# Designing a minibinder against a DUF1433 protein

Our target was a DUF1433 domain-containing protein from the Bacillus cereus group.

Target sequence: MTIIIIFFIGWCKNENNKEEEIINKAKEETIQYFKKTEGIDVTITDHEFGPKDFQTISISGYVTNDKTKEFTASVQYANNYHIGSISTTKNLELKN

Starting binder: MKLLKRKALVQKIIYFKEIVLVTLNGKNYILYKQETQSDGTTIYYGKIDDGDDLLVFIRKRNDEPRFWGFEIDGEKVAVNLPVSELENFIIRPQ

Modelled complex:
């Protein structure tokens, strides 16, 4: 009885850690993309897991020190955290 | 390579209850069917005359419909923007 309870608790914590790891990696990948590819520092404000078939997490934020320049990056956490699309407000131009 | 060449623009989504029109890269898709998945995602099926089918994925958050993404020619593009804000953003498939 006690052993079964311990396994169940451990299983639940493991699932939460996996989701948190995906969130943190996706946030870092997004920050690195903007810094390395666009030369822009960004601040992350939100995340959202998508429908299961997309295997994608949405990372949203703004250009650091300019909240009028917003973005949402779609990160494919099942495909080496590749960024599949980026949406920006019209005043946030990207070189790539 | 990307189907939409980084200049994809979802220009208009007329919110459901009627025929929904989606304009993507200058092409107007008439949405003719919808279905709701068990996770609450609604898929709208769109078509033009002699062209590829378009799937539009809508999800609600706090009762606000969000354009989660679309699929065209087998390629899924995730977006996740409020439908009311779509015209304020430029969508760039990578």
């Amino acid at each position: 009885m006690t052993i079964i309870i311990i396994f169940f608790i451990g299983w639940c914590k493991n699932e939460n850690n996996k989701e948190e790891e995906i969130i943190n990696k996706a946030k870092e990948e997004t920050i690195q993309y903007f810094k390395k590819t666009e030369g822009i520092d960004v601040t992350i404000t939100d995340h959202e897991f998508g429908p299961k078939d997309f295997q994608t997490i949405s990372i949203s934020g703004y250009v650091t020190n300019d909240k009028t320049k917003e973005f949402t990056a779609s990160v494919q956490y099942a495909n080496n955290y590749h960024i599949g699309s980026i949406s920006t407000t019209k005043n946030l131009e990207l070189k790539n | 390579m990307k189907l939409l060449k980084r200049k994809a623009l979802v220009q208009k989504i007329i919110y459901f209850k009627e025929i929904v029109l989606v304009t993507l890269n200058g092409k107007n898709y008439i949405l003719y069917k919808q279905e709701t998945q068990s996770d609450g995602t609604t898929i709208y099926y769109g078509k033009i005359d002699d062209g590829d089918d378009l799937l539009v994925f809508i999800r609600k958050r706090n009762d606000e419909p969000r354009f989660w993404g679309f699929e065209i020619d087998g390629e899924k593009v995730a977006v996740n923007l409020p439908v009311s804000e779509l015209e304020n953003f430029i969508i760039r498939p990578q």

Every structure and outcome here was computed rather than measured, with changes in binding judged by how a structure prediction model scored each variant's interface.

## 1. I90T

We began with I90T, and the modelled interface deteriorated sharply. The binder's Ile90 had paired its backbone with target Thr88 and rested against Lys90. With threonine, the model could not place the binder reliably, so we can only infer that the larger, nonpolar side chain supported this strand pairing.

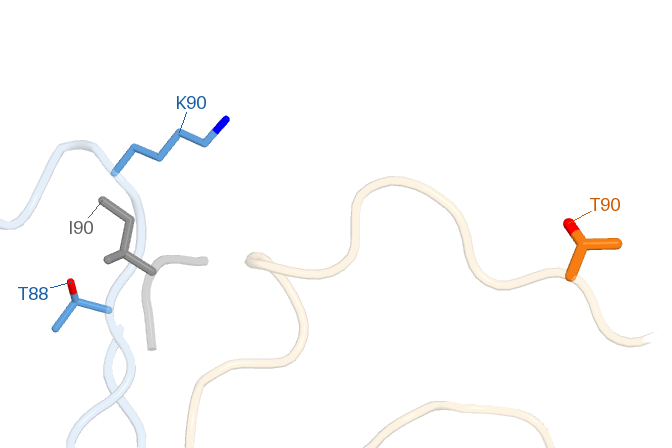
I90T overlaid on the earlier pose near target Thr88 and Lys90, with the old side chain gray, the new one orange and target residues blue. Dashes in these pictures mark polar contacts in a single prediction; a bond that most other predictions lack is treated as absent in the text.

## 2. R59I

R59I was predicted to be very harmful. Binder Arg59 had hydrogen-bonded to the backbone of target Phe49 and lain against Gly50 and Pro51. Isoleucine has no side-chain donor to make that bond, which may be why no convincing binding arrangement emerged.

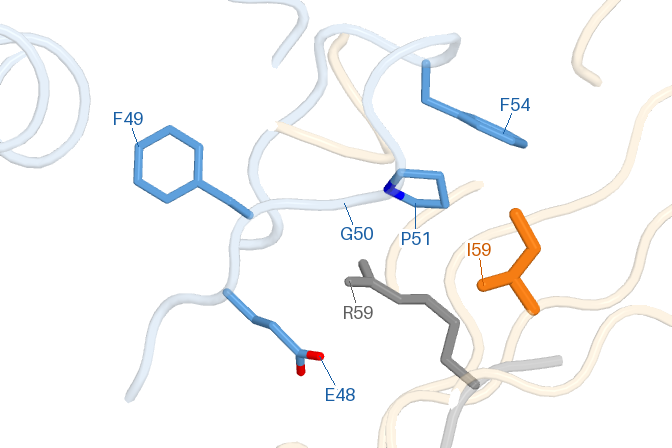
R59I overlaid on the earlier pose near target Glu48, Phe49, Gly50, Pro51 and Phe54.

## 3. W68Q

With W68Q, the modelled interface improved, and we had a new best design so far. Binder Trp68 had covered target Glu48 through Pro51, plus Phe54 and Ser58, whereas glutamine touched only Pro51.

How could less contact help? Look at the neighbours. Binder Arg59 lost some packing, but Gln37 gained a hydrogen bond to target Asp53, Asp39 gained one to the target's Lys52 backbone, and Arg61 settled against target Glu48. Removing the bulky ring perhaps let these polar groups fit better.

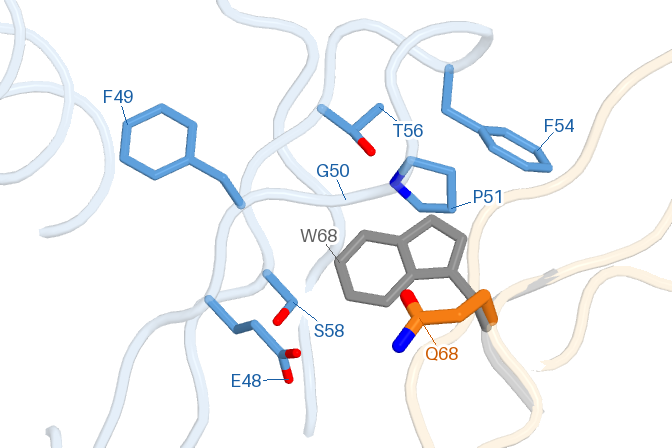
W68Q beside target Glu48 through Pro51, Phe54, Thr56 and Ser58.

## 4. F89Y

F89Y, made on that new design, was predicted to be harmless but was not kept. The binder's ring still lay against target Ser87, Thr88 and Thr89, while packing on Glu70 gave way to a hydrogen bond, apparently an even trade.

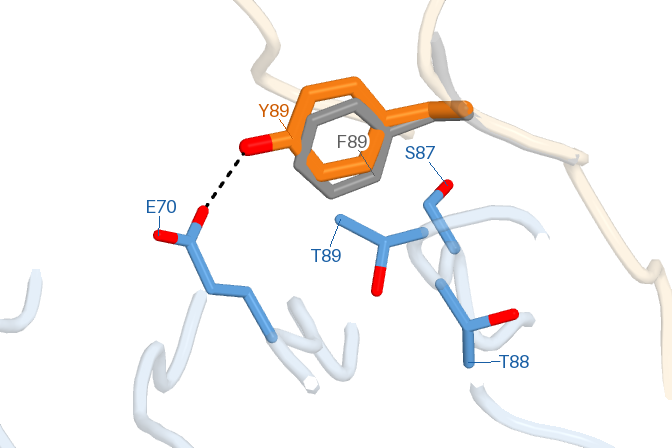
F89Y beside target Glu70, Ser87, Thr88 and Thr89.

## 5. R92I

The R92I variant was far inferior by the score. Binder Arg92 had paired its backbone with target Ile86, hydrogen-bonded to Thr88 and the Leu92 backbone, and touched Ile86 and Leu94. Isoleucine only grazed target Ser85 and Ile86, and binder Phe89 and Gln94 lost contacts too. The short, branched side chain seemed unable to hold this strand in place.

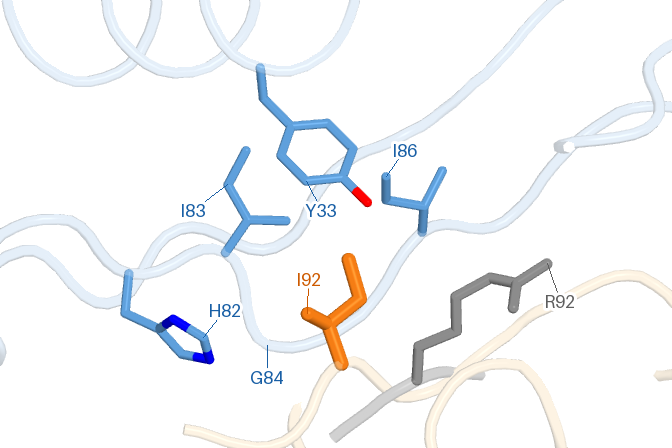
R92I near target Tyr33 and His82, Ile83, Gly84 and Ile86, with the old binder overlaid on the new pose.

## 6. F57Y

F57Y was predicted to be helpful, and it joined W68Q in the best design so far. Binder Phe57 had leaned on target Phe54, and tyrosine kept that contact while also reaching Asp53. Its polar tip plausibly suited a spot where an aromatic residue adjoins an acidic one, although no new hydrogen bond appeared. The gain came despite binder Asp39 losing its bond to target Lys52.

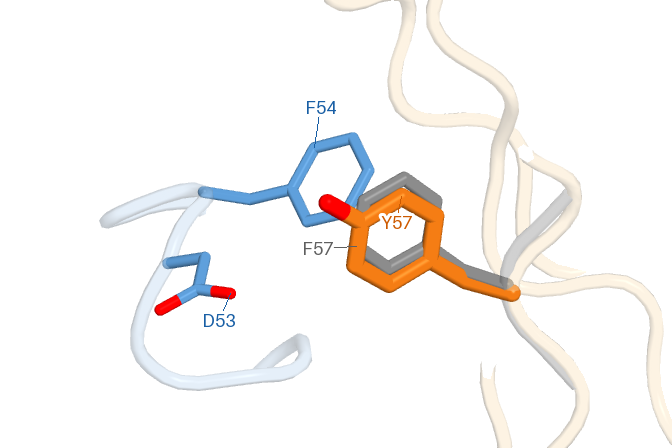
F57Y beside target Asp53 and Phe54.

## 7. N88L

N88L left the modelled interface essentially unchanged and was set aside. Binder residue 88, in a helix, bonded to target Lys90 from backbone to backbone, which leucine did just as asparagine had. Added packing between binder Arg92 and target Thr88 brought no evident benefit.

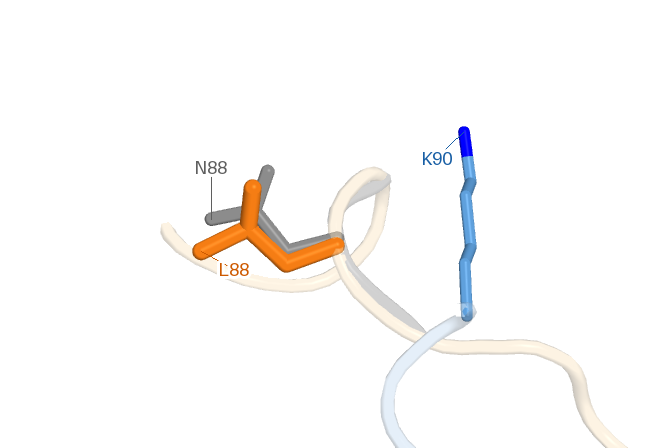
N88L beside target Lys90.

## 8. Q37K

By the score, Q37K was level with the best design so far, so glutamine stayed. The binder's hydrogen bond to target Asp53 became a salt bridge. A neutral donor apparently served that acid as well as a charged one.

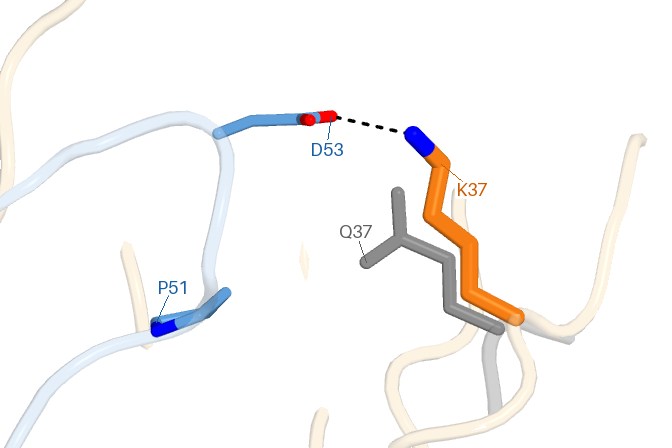
Q37K beside target Pro51 and Asp53.

## 9. V77L

V77L was predicted to be neutral and was not carried forward. Binder Val77 had only brushed target Phe54 and Ser85. The longer leucine sat against Ser85, and binder Val79 gained a backbone hydrogen bond to target Ser74, but these additions made no appreciable difference.

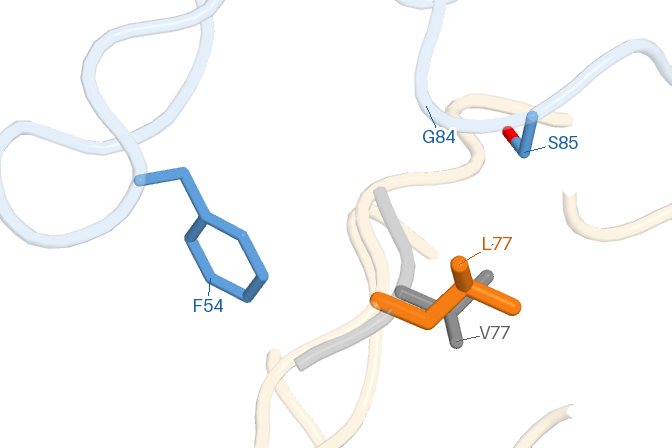
V77L beside target Phe54, Gly84 and Ser85.

## 10. L9P

Under L9P, the modelled interface deteriorated drastically, leaving no dependable placement of the binder. Contacts did not explain this, since binder Leu9 lay in a loop with no consistent hold on the target. Proline restricts the backbone and removes an amide hydrogen, so it may have disturbed the binder's own fold.

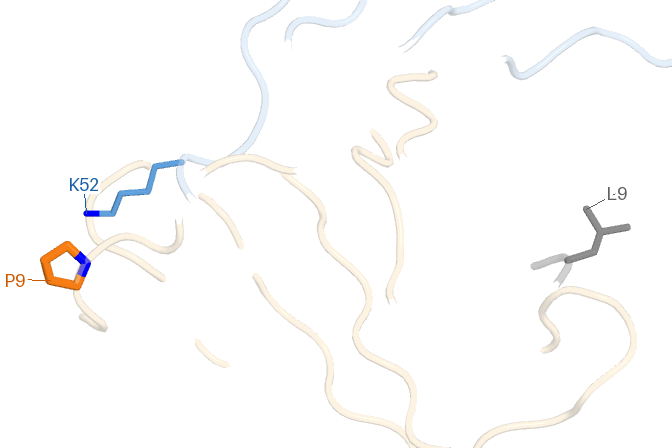
L9P overlaid on the earlier pose near target Lys52.

## 11. N88D

The N88D mutation was predicted to be harmless, with no gain to keep. You might expect an acid to attract target Lys90, but no salt bridge formed. Binder Asp88 gave up asparagine's backbone bond and merely skimmed target Thr88 through Lys90, suggesting that this bond was dispensable.

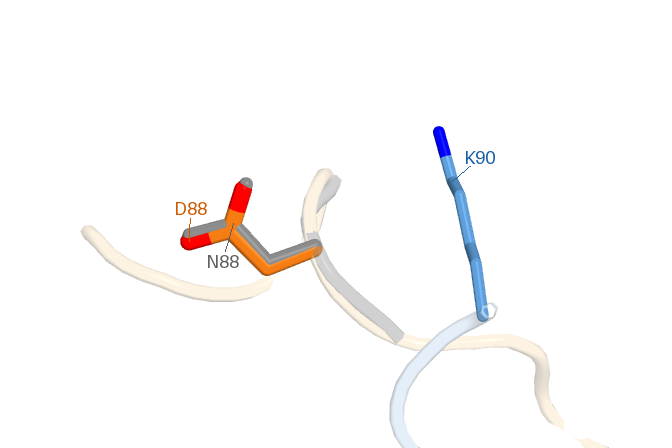
N88D beside target Lys90.

## 12. Q68W

Q68W restored the original tryptophan, now alongside binder Tyr57, and was inferior by the score. The ring spread beyond target Pro51 to Gly50, Phe54, Thr56 and Ser58. Meanwhile, binder Gln37 lost its bond to target Asp53, and binder Gln94 left target Ile86. In both comparisons, then, tryptophan came without the Gln37 bond, supporting the idea that its bulk compromised the fit elsewhere.

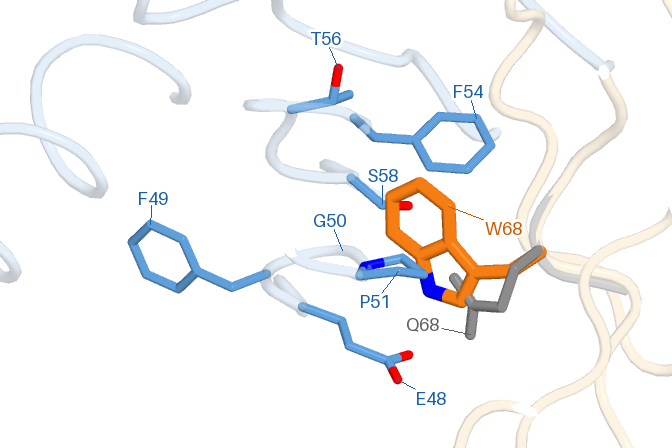
Q68W beside target Glu48 through Pro51, Phe54, Thr56 and Ser58.

## 13. R92Y

With R92Y, the modelled interface held steady, and arginine was retained. Binder Tyr92 preserved the backbone pairing with target Ile86. It lost arginine's bonds to target Thr88 and Leu92, but lay against Ile86, Thr88 and Leu94 and bonded to the Leu94 backbone. Set beside isoleucine, this suggested that reach and a polar tip mattered more than charge.

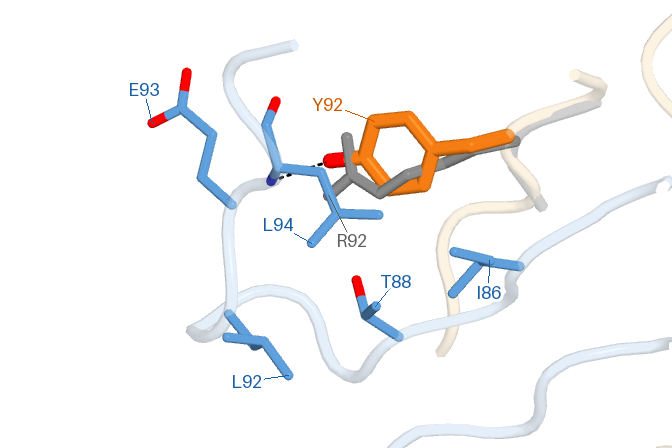
R92Y beside target Ile86, Thr88, Leu92, Glu93 and Leu94.

## 14. R59H

R59H was predicted to be harmful. By now, binder Arg59 formed a salt bridge with target Glu48 as well as its bond to the Phe49 backbone. Histidine, shorter and mostly uncharged, made no lasting contact. Binder Arg61 also lost its salt bridge with target Asp46, and binder Leu81 came away from target Ser87.

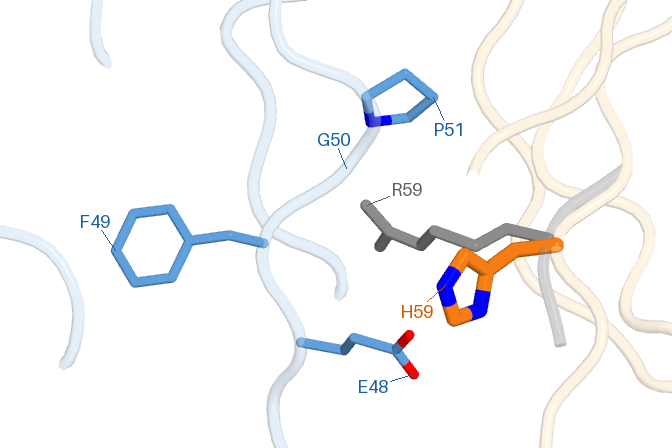
R59H beside target Glu48, Phe49, Gly50 and Pro51.

## 15. T41R

The modelled interface deteriorated greatly with T41R. Binder Thr41 had nestled against target Pro51, whereas arginine formed a salt bridge with Asp53. That sounds attractive, but binder Gln37 lost its bond to the same aspartate, and binder Arg59 lost its hold on target Glu48 and Phe49. The long, charged newcomer probably competed with one neighbour and displaced the other.

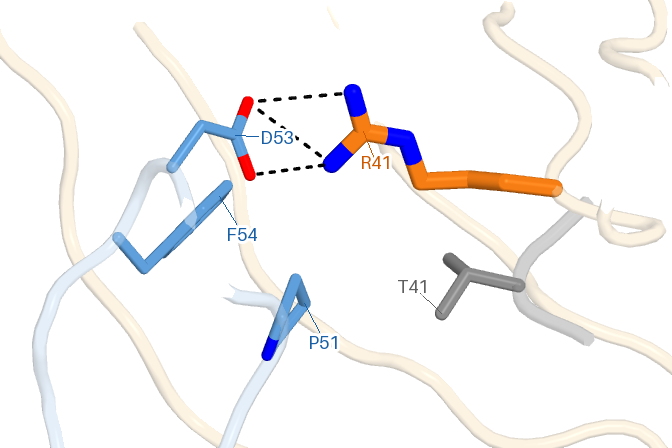
T41R beside target Pro51, Asp53 and Phe54.

## 16. R59Q

R59Q proved inferior by the score. Glutamine can donate hydrogen bonds, yet it maintained neither of binder Arg59's links to target Glu48 and Phe49. Binder Thr41 also left target Pro51, and binder Arg61 lost its bridge to target Asp46. Together with isoleucine and histidine, this pointed to a need for arginine's length and charged tip.

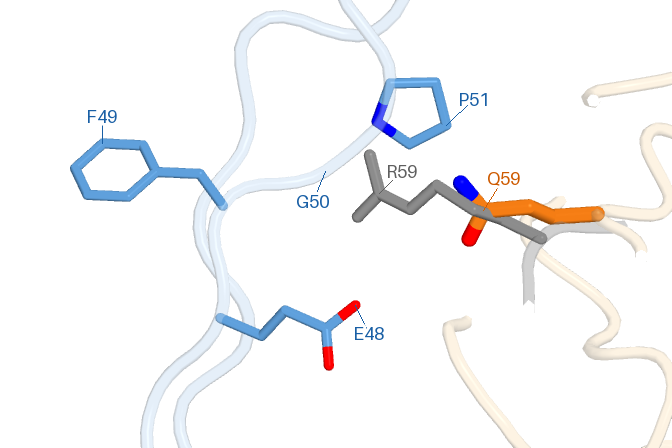
R59Q beside target Glu48, Phe49, Gly50 and Pro51.

## 17. N80S

For N80S, the predicted effect was negligible, and asparagine stayed. Binder Ser80 kept the hydrogen bonds to target Glu48 and Ser58, which likely explained the tolerance, though it no longer packed against Ser58. Binder Arg61 and Gln68 gained bonds to the target's His47 backbone and Glu48, respectively, while binder Leu81 lost touch with target Ser87.

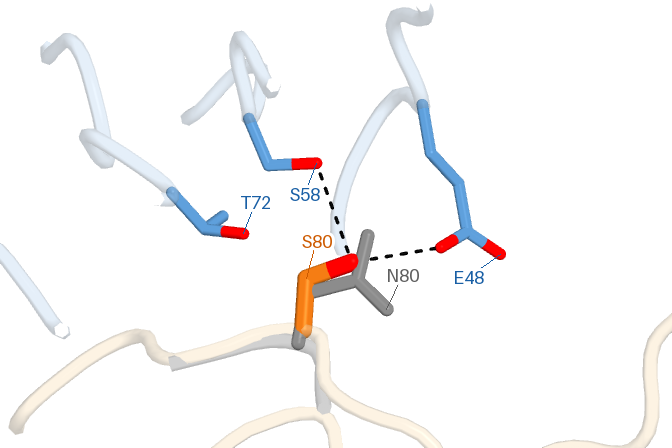
N80S beside target Glu48, Ser58 and Thr72.

## What the predictions favored

The overall best design carried W68Q and F57Y. It was far superior to the start by the score, and its interface was confidently predicted.

Final binder: MKLLKRKALVQKIIYFKEIVLVTLNGKNYILYKQETQSDGTTIYYGKIDDGDDLLVYIRKRNDEPRFQGFEIDGEKVAVNLPVSELENFIIRPQ

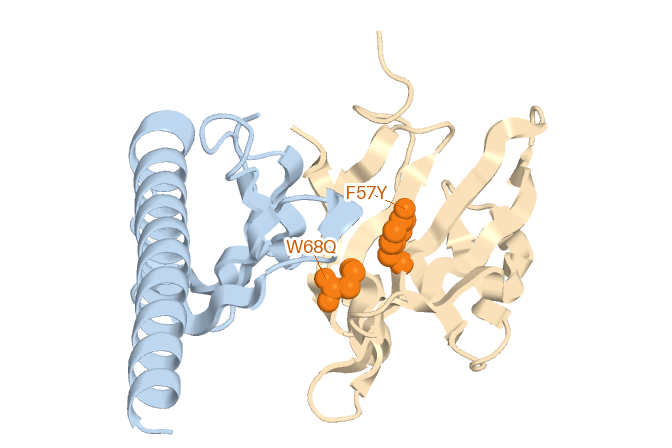
The final complex, with the target pale blue, the binder pale orange and the changed side chains as orange spheres.

So what did this target want? At its acidic Asp46 and Glu48, the predictions favored arginine, above all at binder position 59. Binder Arg61 and Arg66 added salt bridges, though neither was varied, and position 80 accepted asparagine or serine as a small hydrogen-bonding partner.

Around target Pro51, Asp53 and Phe54, they favored a compact threonine at binder position 41, glutamine over tryptophan at 68, tyrosine at 57, and a donor such as glutamine or lysine at 37.

Along target Gly84 through Lys90, they favored intact backbone pairing with the binder's last strand, with an aromatic ring at binder position 89, isoleucine at 90, and a long, polar-tipped arginine or tyrosine at 92.

They argued against shortening binder Arg59, putting threonine at 90 or isoleucine at 92, introducing proline at 9, and adding bulk at 41 or 68, where new contacts came at the expense of neighbouring ones.